Changes to a nanobody against a PaaX family transcriptional regulator

The target was a PaaX family transcriptional regulator from Sulfolobus islandicus.

Target sequence: MSKPLGEPKGLVEKCWNLSEVEQAYRAFLEKWNGVLEKVSSLKSNEAFVTRILLVHEYRKFLNIDSDLPEDLLPPNWIGYTAYDLFMKLREELTPKANEFFYKVYEP

Starting nanobody, numbered sequentially along the chain: QVQLQESGGGLVAAGGSLRLSCAASGNTSSIAIMGWYRQAPGKERELVASINRRGGAYYADSVKGRFTISRDNAKNTVYLAMASLKPEDTAVYYCAASRRYFYPSPGISEDEYDYWGQGTQVTVSS

Predicted starting complex, target first:
Amino acid sequence: MSKPLGEPKGLVEKCWNLSEVEQAYRAFLEKWNGVLEKVSSLKSNEAFVTRILLVHEYRKFLNIDSDLPEDLLPPNWIGYTAYDLFMKLREELTPKANEFFYKVYEP
Amino acid sequence: QVQLQESGGGLVAAGGSLRLSCAASGNTSSIAIMGWYRQAPGKERELVASINRRGGAYYADSVKGRFTISRDNAKNTVYLAMASLKPEDTAVYYCAASRRYFYPSPGISEDEYDYWGQGTQVTVSS
């Protein structure tokens, strides 16, 4: 059963408040852009903890995005920007985080 | 450290077209967003267009429909295709780049851009 034109937009609004999701993404971007500026100066233990926090905080968006129909999102959906920042941070943090892991947990 | 080098400026008749290029060198993997600003004599520098790595773009109202920004991530180069040029488009055009991930919009301060080119003159004669 499908509903006319109102259902796709009405469904998105009904399941998720898009404005609240945008606000959550803006907060993520503000915090993690700040972390990105400092990533080169992090010690290996700090990078390890920071990557854990990054993944933990980003996970809350994964279920939200999987529930949103892409064709109903604005053209420059803020979630795309947040994903790009997440991936960049993970890339930057991973070598230092791995350095700490092997230093502490070497077999 | 990133260096930006503009090219493609010059003198053109009203109604004409130009294509500006901005090549980035150095630590270009750190660049999240690139854009073009312009400054006419006696005026404040203003945002013309900006573009993120996904191709999401913003245009100032004064250029919307006439200018197109595009980005070649492999060449680390951003372009501004300018059509239907008017005398009021006469300005020095500056390329800018930011390490910060932000949504391209009019609310992003020029202070958010980390790197700036030296500028290229565009002159539109009537």

Every structure and outcome here was predicted by computer, and none was measured in an assay.

1. The first variant carried A57T, and its predicted binding was worse than that of the starting design, the first incumbent. Ala57, in the binder's CDR2, had only grazed the target's loop residue Asn76. Threonine is larger and branches close to the backbone, so it may have fitted poorly, but the variant could not be placed reliably on the target and the cause remained uncertain. Alanine was kept.

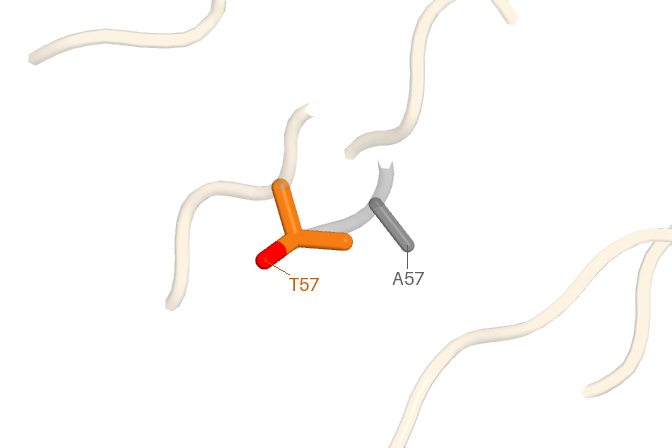
A57T in close-up, with no target residue near enough to draw; close-ups show the old side chain in gray, the new one in orange and target residues in blue. In every panel, a dashed line is a polar contact in that particular model; the text counts only contacts that most of the models share.

2. Here R54Y lowered predicted binding. Arg54, also in CDR2, had rested against the target's Tyr80 and Asp84 and formed a salt bridge with the aspartate. Tyrosine replaces a flexible, positively charged side chain with a rigid, neutral ring. Either the lost charge or the new shape could have mattered, and without a dependable model of the complex the two could not be separated. Arginine stayed.

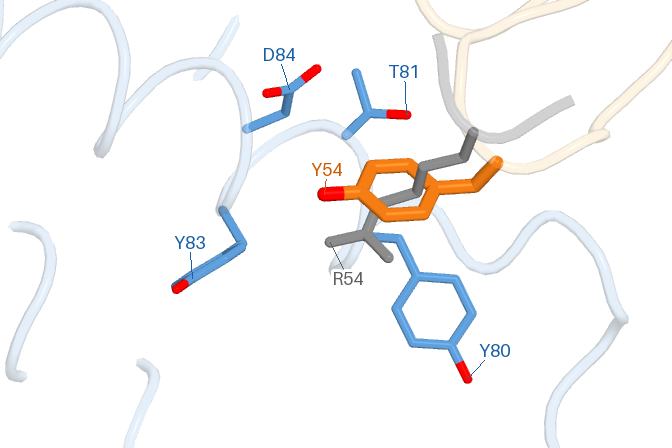
R54Y beside the target's Tyr80, Thr81, Tyr83 and Asp84.

3. With P104L+S105K, the nanobody was predicted to be a better binder than the incumbent. Neither of the original CDR3 residues had held a steady contact. Leu104 now made a backbone hydrogen bond to the target's Asn76, perhaps helped by the removal of proline, which restricts the backbone and has no amide hydrogen to donate. Lys105 lay against the target's Arg26, adding contact but bringing two positive charges together. The binder's Arg54 lost its packing against Asp84 while keeping the salt bridge. The gain could not be assigned to either change alone, and both were carried forward in the new incumbent.

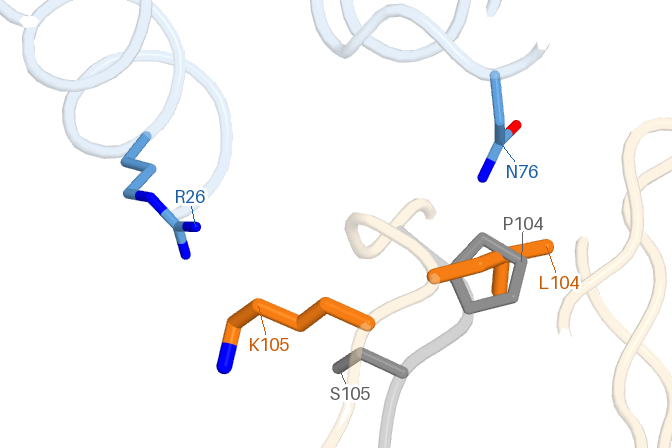
P104L+S105K with the target's Arg26 and Asn76.

4. R54M+L104N appeared to have no effect on predicted binding. Met54 still leaned on the target's Tyr80 but could not form the salt bridge to Asp84. Asn104 made the same backbone hydrogen bond to the target's Asn76 as leucine had, as one might expect of a main-chain interaction. Elsewhere, the binder's Arg53 gained contact with Asp84 and its Tyr101 with Thr81, while its Tyr103 moved from Arg26 to Asn76. These new contacts may have offset the lost salt bridge, which was apparently dispensable in this combination. Neither change was kept.

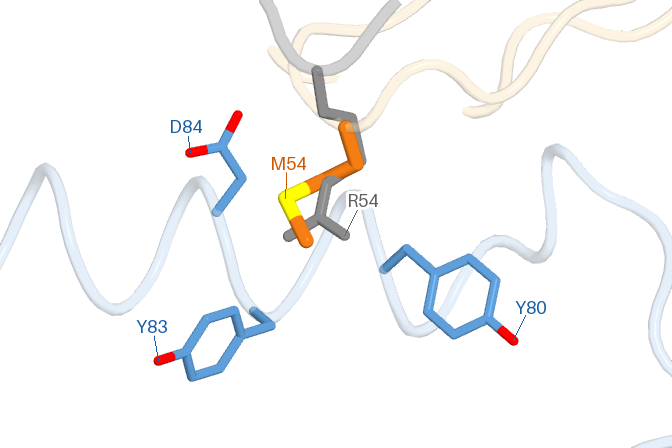
R54M near the target's Tyr80, Tyr83 and Asp84.

5. The next variant carried T28V+Y113F, and predicted binding held. Each change removed a hydroxyl group while roughly preserving shape, one in CDR1 and one in CDR3, and neither position touched the target consistently before or after. The model did lose the contacts of the binder's Tyr103 and Lys105 with the target's Arg26, along with the hydrogen bond from Leu104 to the target's Asn76. The level outcome suggested that those contacts were loosely held or worth little. The incumbent was retained.

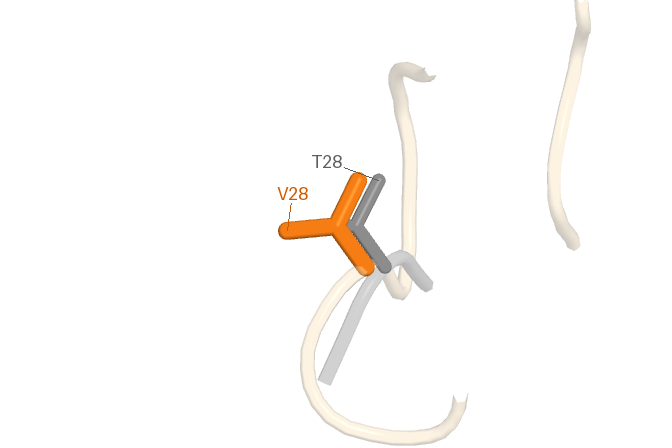
T28V, with no target residue close enough to be drawn.

6. Here P106E raised predicted binding by a large margin. Pro106 in CDR3 had made no steady contact, whereas Glu106 formed a salt bridge with the target's Arg26. The binder's Lys105 also left its awkward position beside that arginine and paired with the target's Glu22. Residues four apart lie on the same face of a helix, so Glu22 and Arg26 offered neighboring opposite charges, and the binder now answered both. This matching probably explained the gain, although removing a proline may also have helped the loop adjust. The hydrogen bond from Leu104 to the target's Asn76 disappeared along the way. This variant became the incumbent.

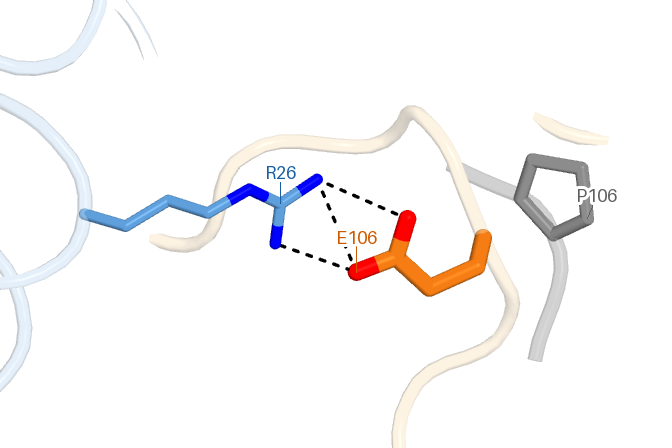
P106E with the target's Arg26.

7. With K105S+E106P, the nanobody was predicted to be a far poorer binder than the incumbent. These changes restored the starting residues at both positions, and neither held a steady contact. The salt bridges to the target's Glu22 and Arg26 vanished, as did the contact between the binder's Tyr103 and Glu22. Leu104 was still present, so it was not enough to sustain the gains. The result supported the value of the charged pair without showing how much lysine contributed by itself. Lys105 and Glu106 stayed.

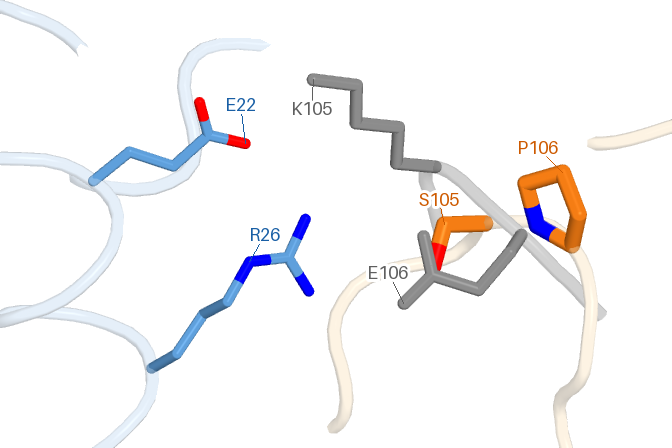
K105S+E106P opposite the target's Glu22 and Arg26.

8. Y103D appeared to impair binding in the prediction. In the incumbent, the CDR3 ring of Tyr103 lay against the target's Glu22, Arg26 and Ile78. Asp103 kept contact with Ile78 and formed a salt bridge with Arg26, but no longer reached Glu22. A new salt bridge thus did not guarantee a gain. The binder's Glu106 already offered Arg26 a partner, and a second small acid was probably a poor exchange for a broad aromatic surface. Tyrosine was kept.

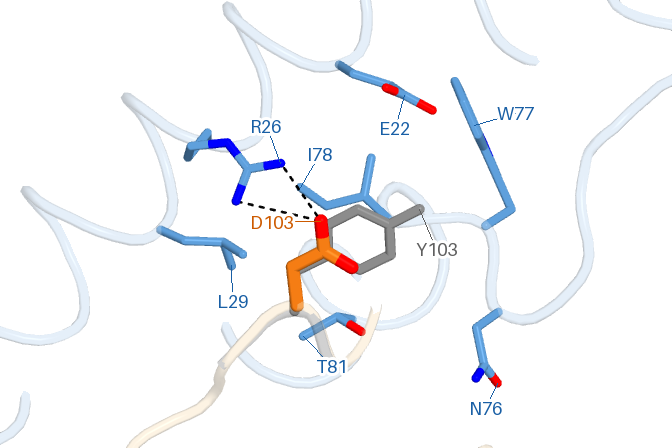
Y103D among target residues including Glu22, Arg26, Leu29 and Ile78.

9. The next changes were R54L+F102N, and predicted binding worsened sharply. Leucine removed the charge with which the binder's Arg54 had paired with the target's Asp84, while asparagine replaced a CDR3 ring that had only brushed the target's Thr81. No trustworthy arrangement of the complex emerged. Since methionine had been tolerated at position 54 in variant 4, lost charge was not an obvious full explanation. Leucine's branched shape, or a role for Phe102 in supporting its own loop, might have contributed. Both changes were dropped.

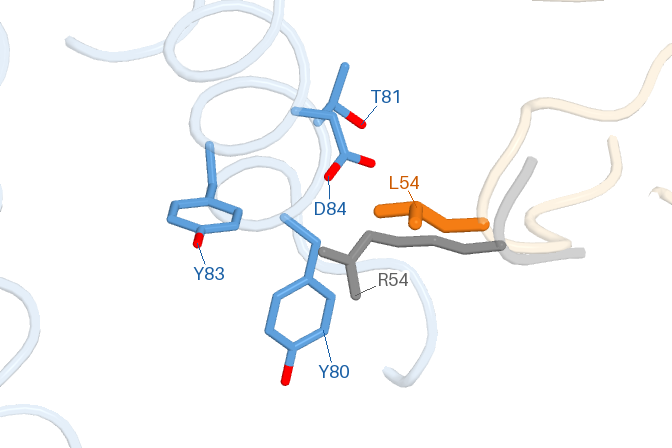
R54L, with the variant laid onto the earlier design's pose, near the target's Tyr80, Thr81, Tyr83 and Asp84.

10. Here N52F+R54M lowered predicted binding greatly. Asn52 in CDR2 had made only marginal contact with the target's Thr81, and Phe52 pressed against it. Met54 touched the target's Asp84 and made a backbone hydrogen bond to it, but the salt bridge and the contact with Tyr80 were gone. In variant 4, methionine had kept its contact with Tyr80, so the bulky ring at position 52 may have displaced CDR2. That remained an inference, because both the accompanying change and the incumbent differed between the two variants. Neither change was adopted.

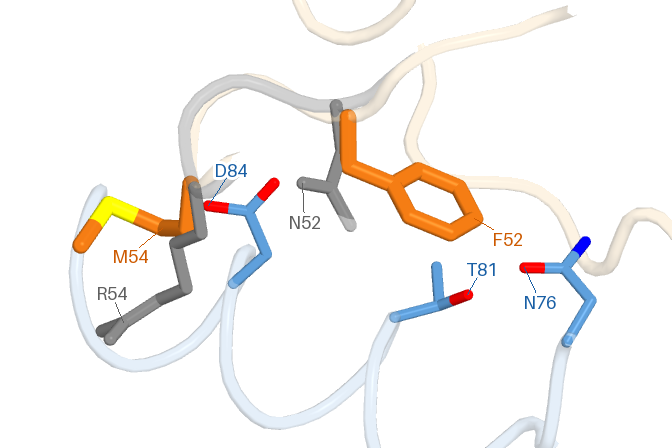
N52F+R54M, with the old binder laid onto the new pose, beside the target's Asn76, Thr81 and Asp84.

11. With N52S, the nanobody was predicted to be on par with the incumbent. The smaller serine gave up asparagine's faint contact with the target's Thr81 and made no steady contact in its place. That contact therefore seemed to contribute little, and a small polar residue appeared sufficient here. With nothing gained, Asn52 stayed.

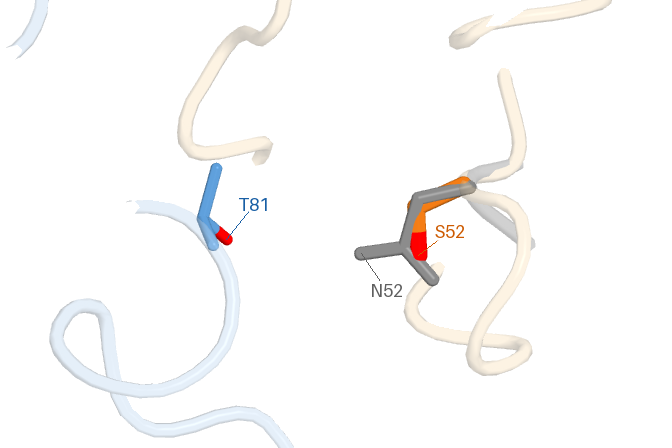
N52S near the target's Thr81.

12. Y101W+Y103A appeared to impair predicted binding severely. Tyr101 in CDR3 had made a backbone hydrogen bond to the target's Asn33 and nestled against Leu36, Asp84, Leu85 and Lys88, linking two helical stretches. Trp101 kept all of these except Leu36, so a larger ring did not give more contact. Ala103 still touched the target's Ile78 but lost Glu22 and Arg26. Both positions gave up packing, and either could have driven the decline. The two tyrosines were retained.

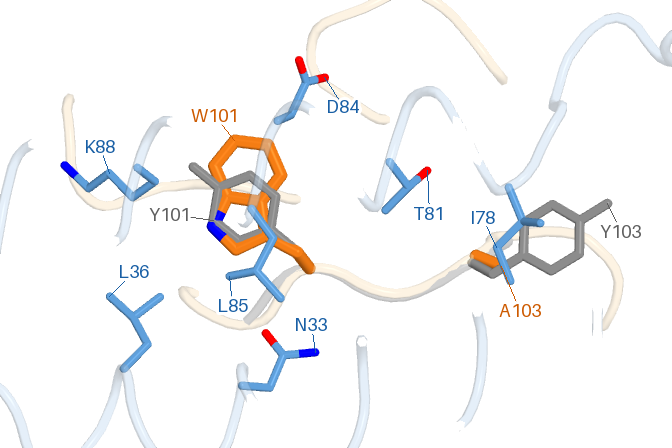
Y101W+Y103A with the target's Asn33, Leu36, Ile78, Asp84, Leu85 and Lys88.

13. The next variant carried N52R+R100Q, and its predicted binding was much worse. Arg100 in CDR3 had lain against the target's Asn33 and formed a salt bridge with Glu37, which neutral glutamine cannot do. At the same time, a long, charged arginine replaced the binder's Asn52 near the target's Thr81. The variant had no reliable placement on the target, so lost charge pairing and crowding in CDR2 were both only possible causes. The incumbent was unchanged.

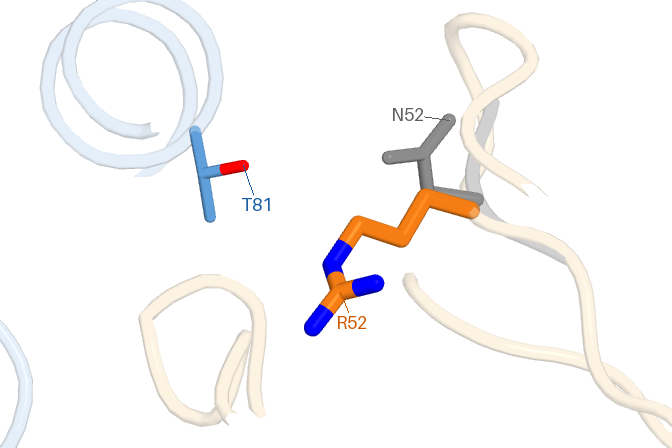
N52R, with the variant laid onto the earlier design's pose, near the target's Thr81.

14. Here S30Y+Y101W lowered predicted binding substantially. Ser30 in CDR1 had only skimmed the target's Lys88, whereas Tyr30 lay against both Lys88 and Glu92. Trp101 again kept the backbone hydrogen bond to the target's Asn33 and the contacts with Asp84, Leu85 and Lys88, and again lost Leu36. Two large declines involving tryptophan suggested that it fitted this site poorly, but it was never tested alone, and Tyr30 could also have been harmful despite its added contacts. Neither change was kept.

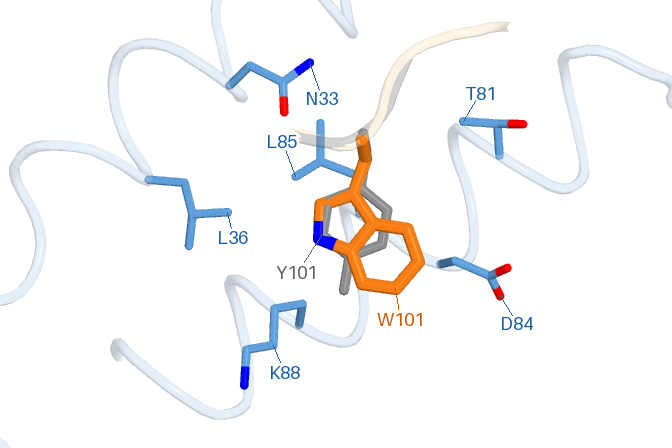
Y101W among the target's Asn33, Leu36, Asp84, Leu85 and Lys88.

15. With R100E, the nanobody was predicted to be a far poorer binder than the incumbent. This single change put a negative charge where arginine had paired with the target's Glu37 and rested on Asn33. The complex could not be modelled with confidence, but replacing attraction with repulsion was a plausible cause. Along with variant 13, the result pointed to a preference for positive charge at this position. Arg100 stayed.

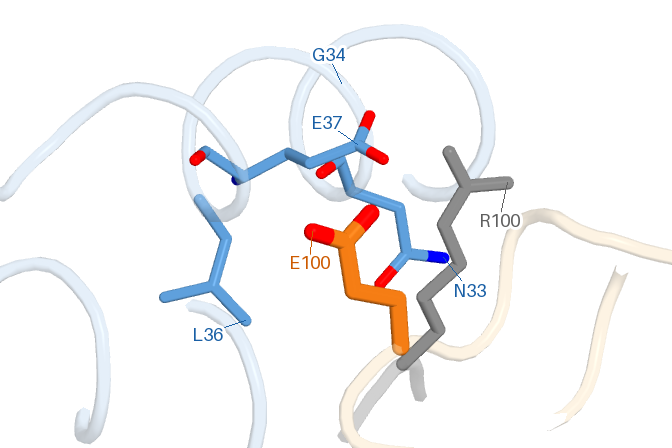
R100E, with the variant laid onto the earlier design's pose, near the target's Asn33, Leu36 and Glu37.

16. Y101F appeared to leave predicted binding unchanged. Phe101 preserved the backbone hydrogen bond to the target's Asn33 and all the packing against Leu36, Asp84, Leu85 and Lys88, while the binder's Arg100 gained some contact with Glu37. Phenylalanine is tyrosine without the hydroxyl, so the six-membered ring seemed to be what this partly hydrophobic site needed. The incumbent kept its tyrosine.

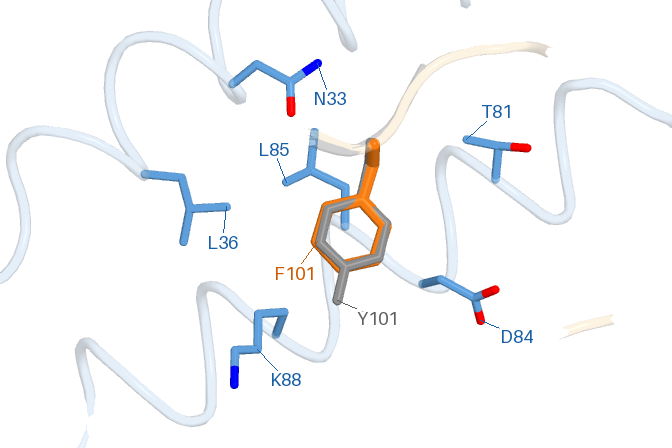
Y101F among the target's Asn33, Leu36, Asp84, Leu85 and Lys88.

17. The next changes were G56L+Y101N, and predicted binding fell steeply. Gly56 in CDR2 had been just within reach of the target's Asn76, and leucine added bulk while restricting the backbone. Asn101 replaced the ring that had contacted the target's Leu36 and Leu85 with a short polar group. Losing that ring was a plausible cause, but no dependable complex was obtained and the glycine change could not be excluded. Both were discarded.

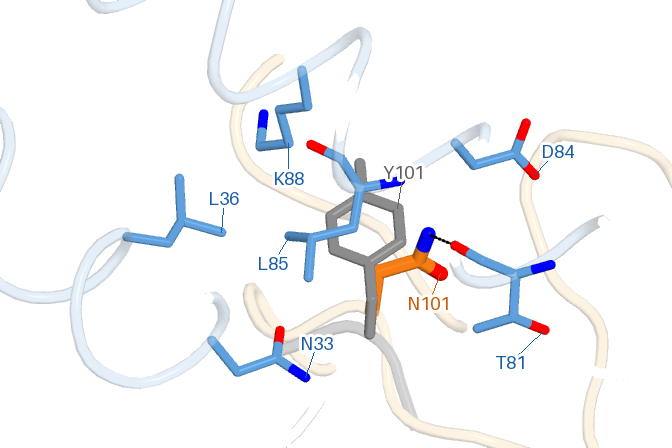
Y101N with the target's Asn33, Leu36, Asp84, Leu85 and Lys88.

18. Here A32S+G107P kept predicted binding steady. Neither position 32 in CDR1 nor position 107 in CDR3 held a consistent target contact before or after, and the only addition was some packing of the binder's Arg100 against the target's Glu37. The loop apparently tolerated a rigid proline directly after Glu106 without benefiting from it. The incumbent stood.

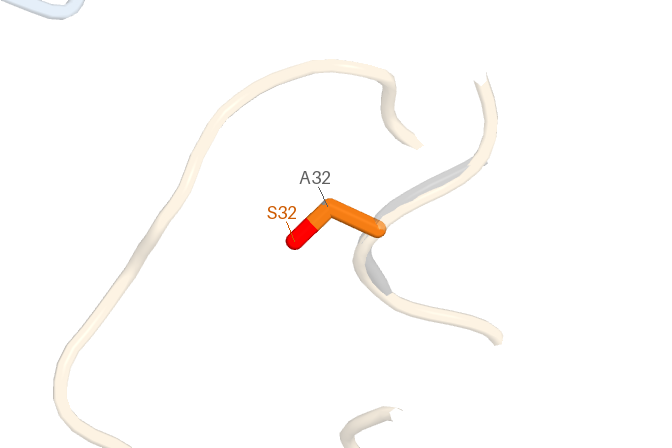
A32S, with no target residue close enough to be drawn.

The best design overall was variant 6, which carried P104L+S105K+P106E. It was predicted to bind far better than the starting nanobody, and its interface was modelled with confidence.

Final sequence: QVQLQESGGGLVAAGGSLRLSCAASGNTSSIAIMGWYRQAPGKERELVASINRRGGAYYADSVKGRFTISRDNAKNTVYLAMASLKPEDTAVYYCAASRRYFYLKEGISEDEYDYWGQGTQVTVSS

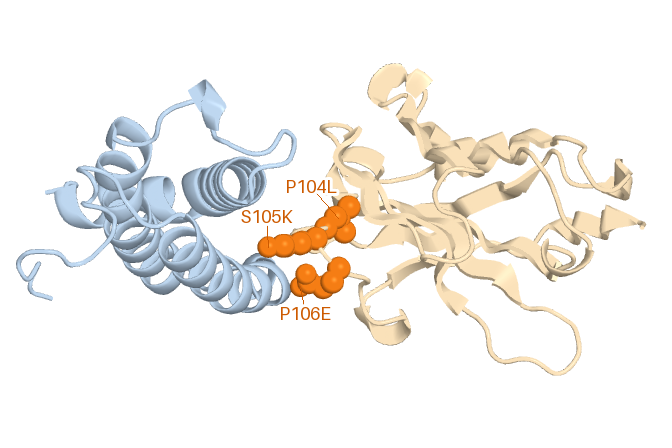
The whole final complex, with the target in pale blue, the binder in pale orange and the side chains that differ from the start as orange spheres.

The predictions favored a binder whose CDR3 matched the target's charges and placed rings between them. The clearest gain came from Glu106 facing the target's Arg26, with Lys105 pairing alongside it with Glu22. Position 100 favored a positive side chain opposite the target's Glu37. Position 101 suited tyrosine or phenylalanine against the target's Leu36, Asp84, Leu85 and Lys88, with its backbone bonded to Asn33, and position 103 suited tyrosine across the target's Glu22, Arg26 and Ile78. In CDR2, Arg54 was the best-supported choice against the target's Tyr80 and Asp84, although methionine was tolerated in one combination. Leu104 was carried along without a steady contact in the final model.

Among single changes, the predictions disfavored glutamate at binder position 100, aspartate at 103, tyrosine at 54, threonine at 57 and proline rather than glutamate at 106. Bulky residues at 52 and tryptophan or asparagine at 101 also fared badly, though only ever alongside other changes. Extra contacts alone did not ensure better predicted binding, and the favored design added complementary charges while keeping its aromatic packing.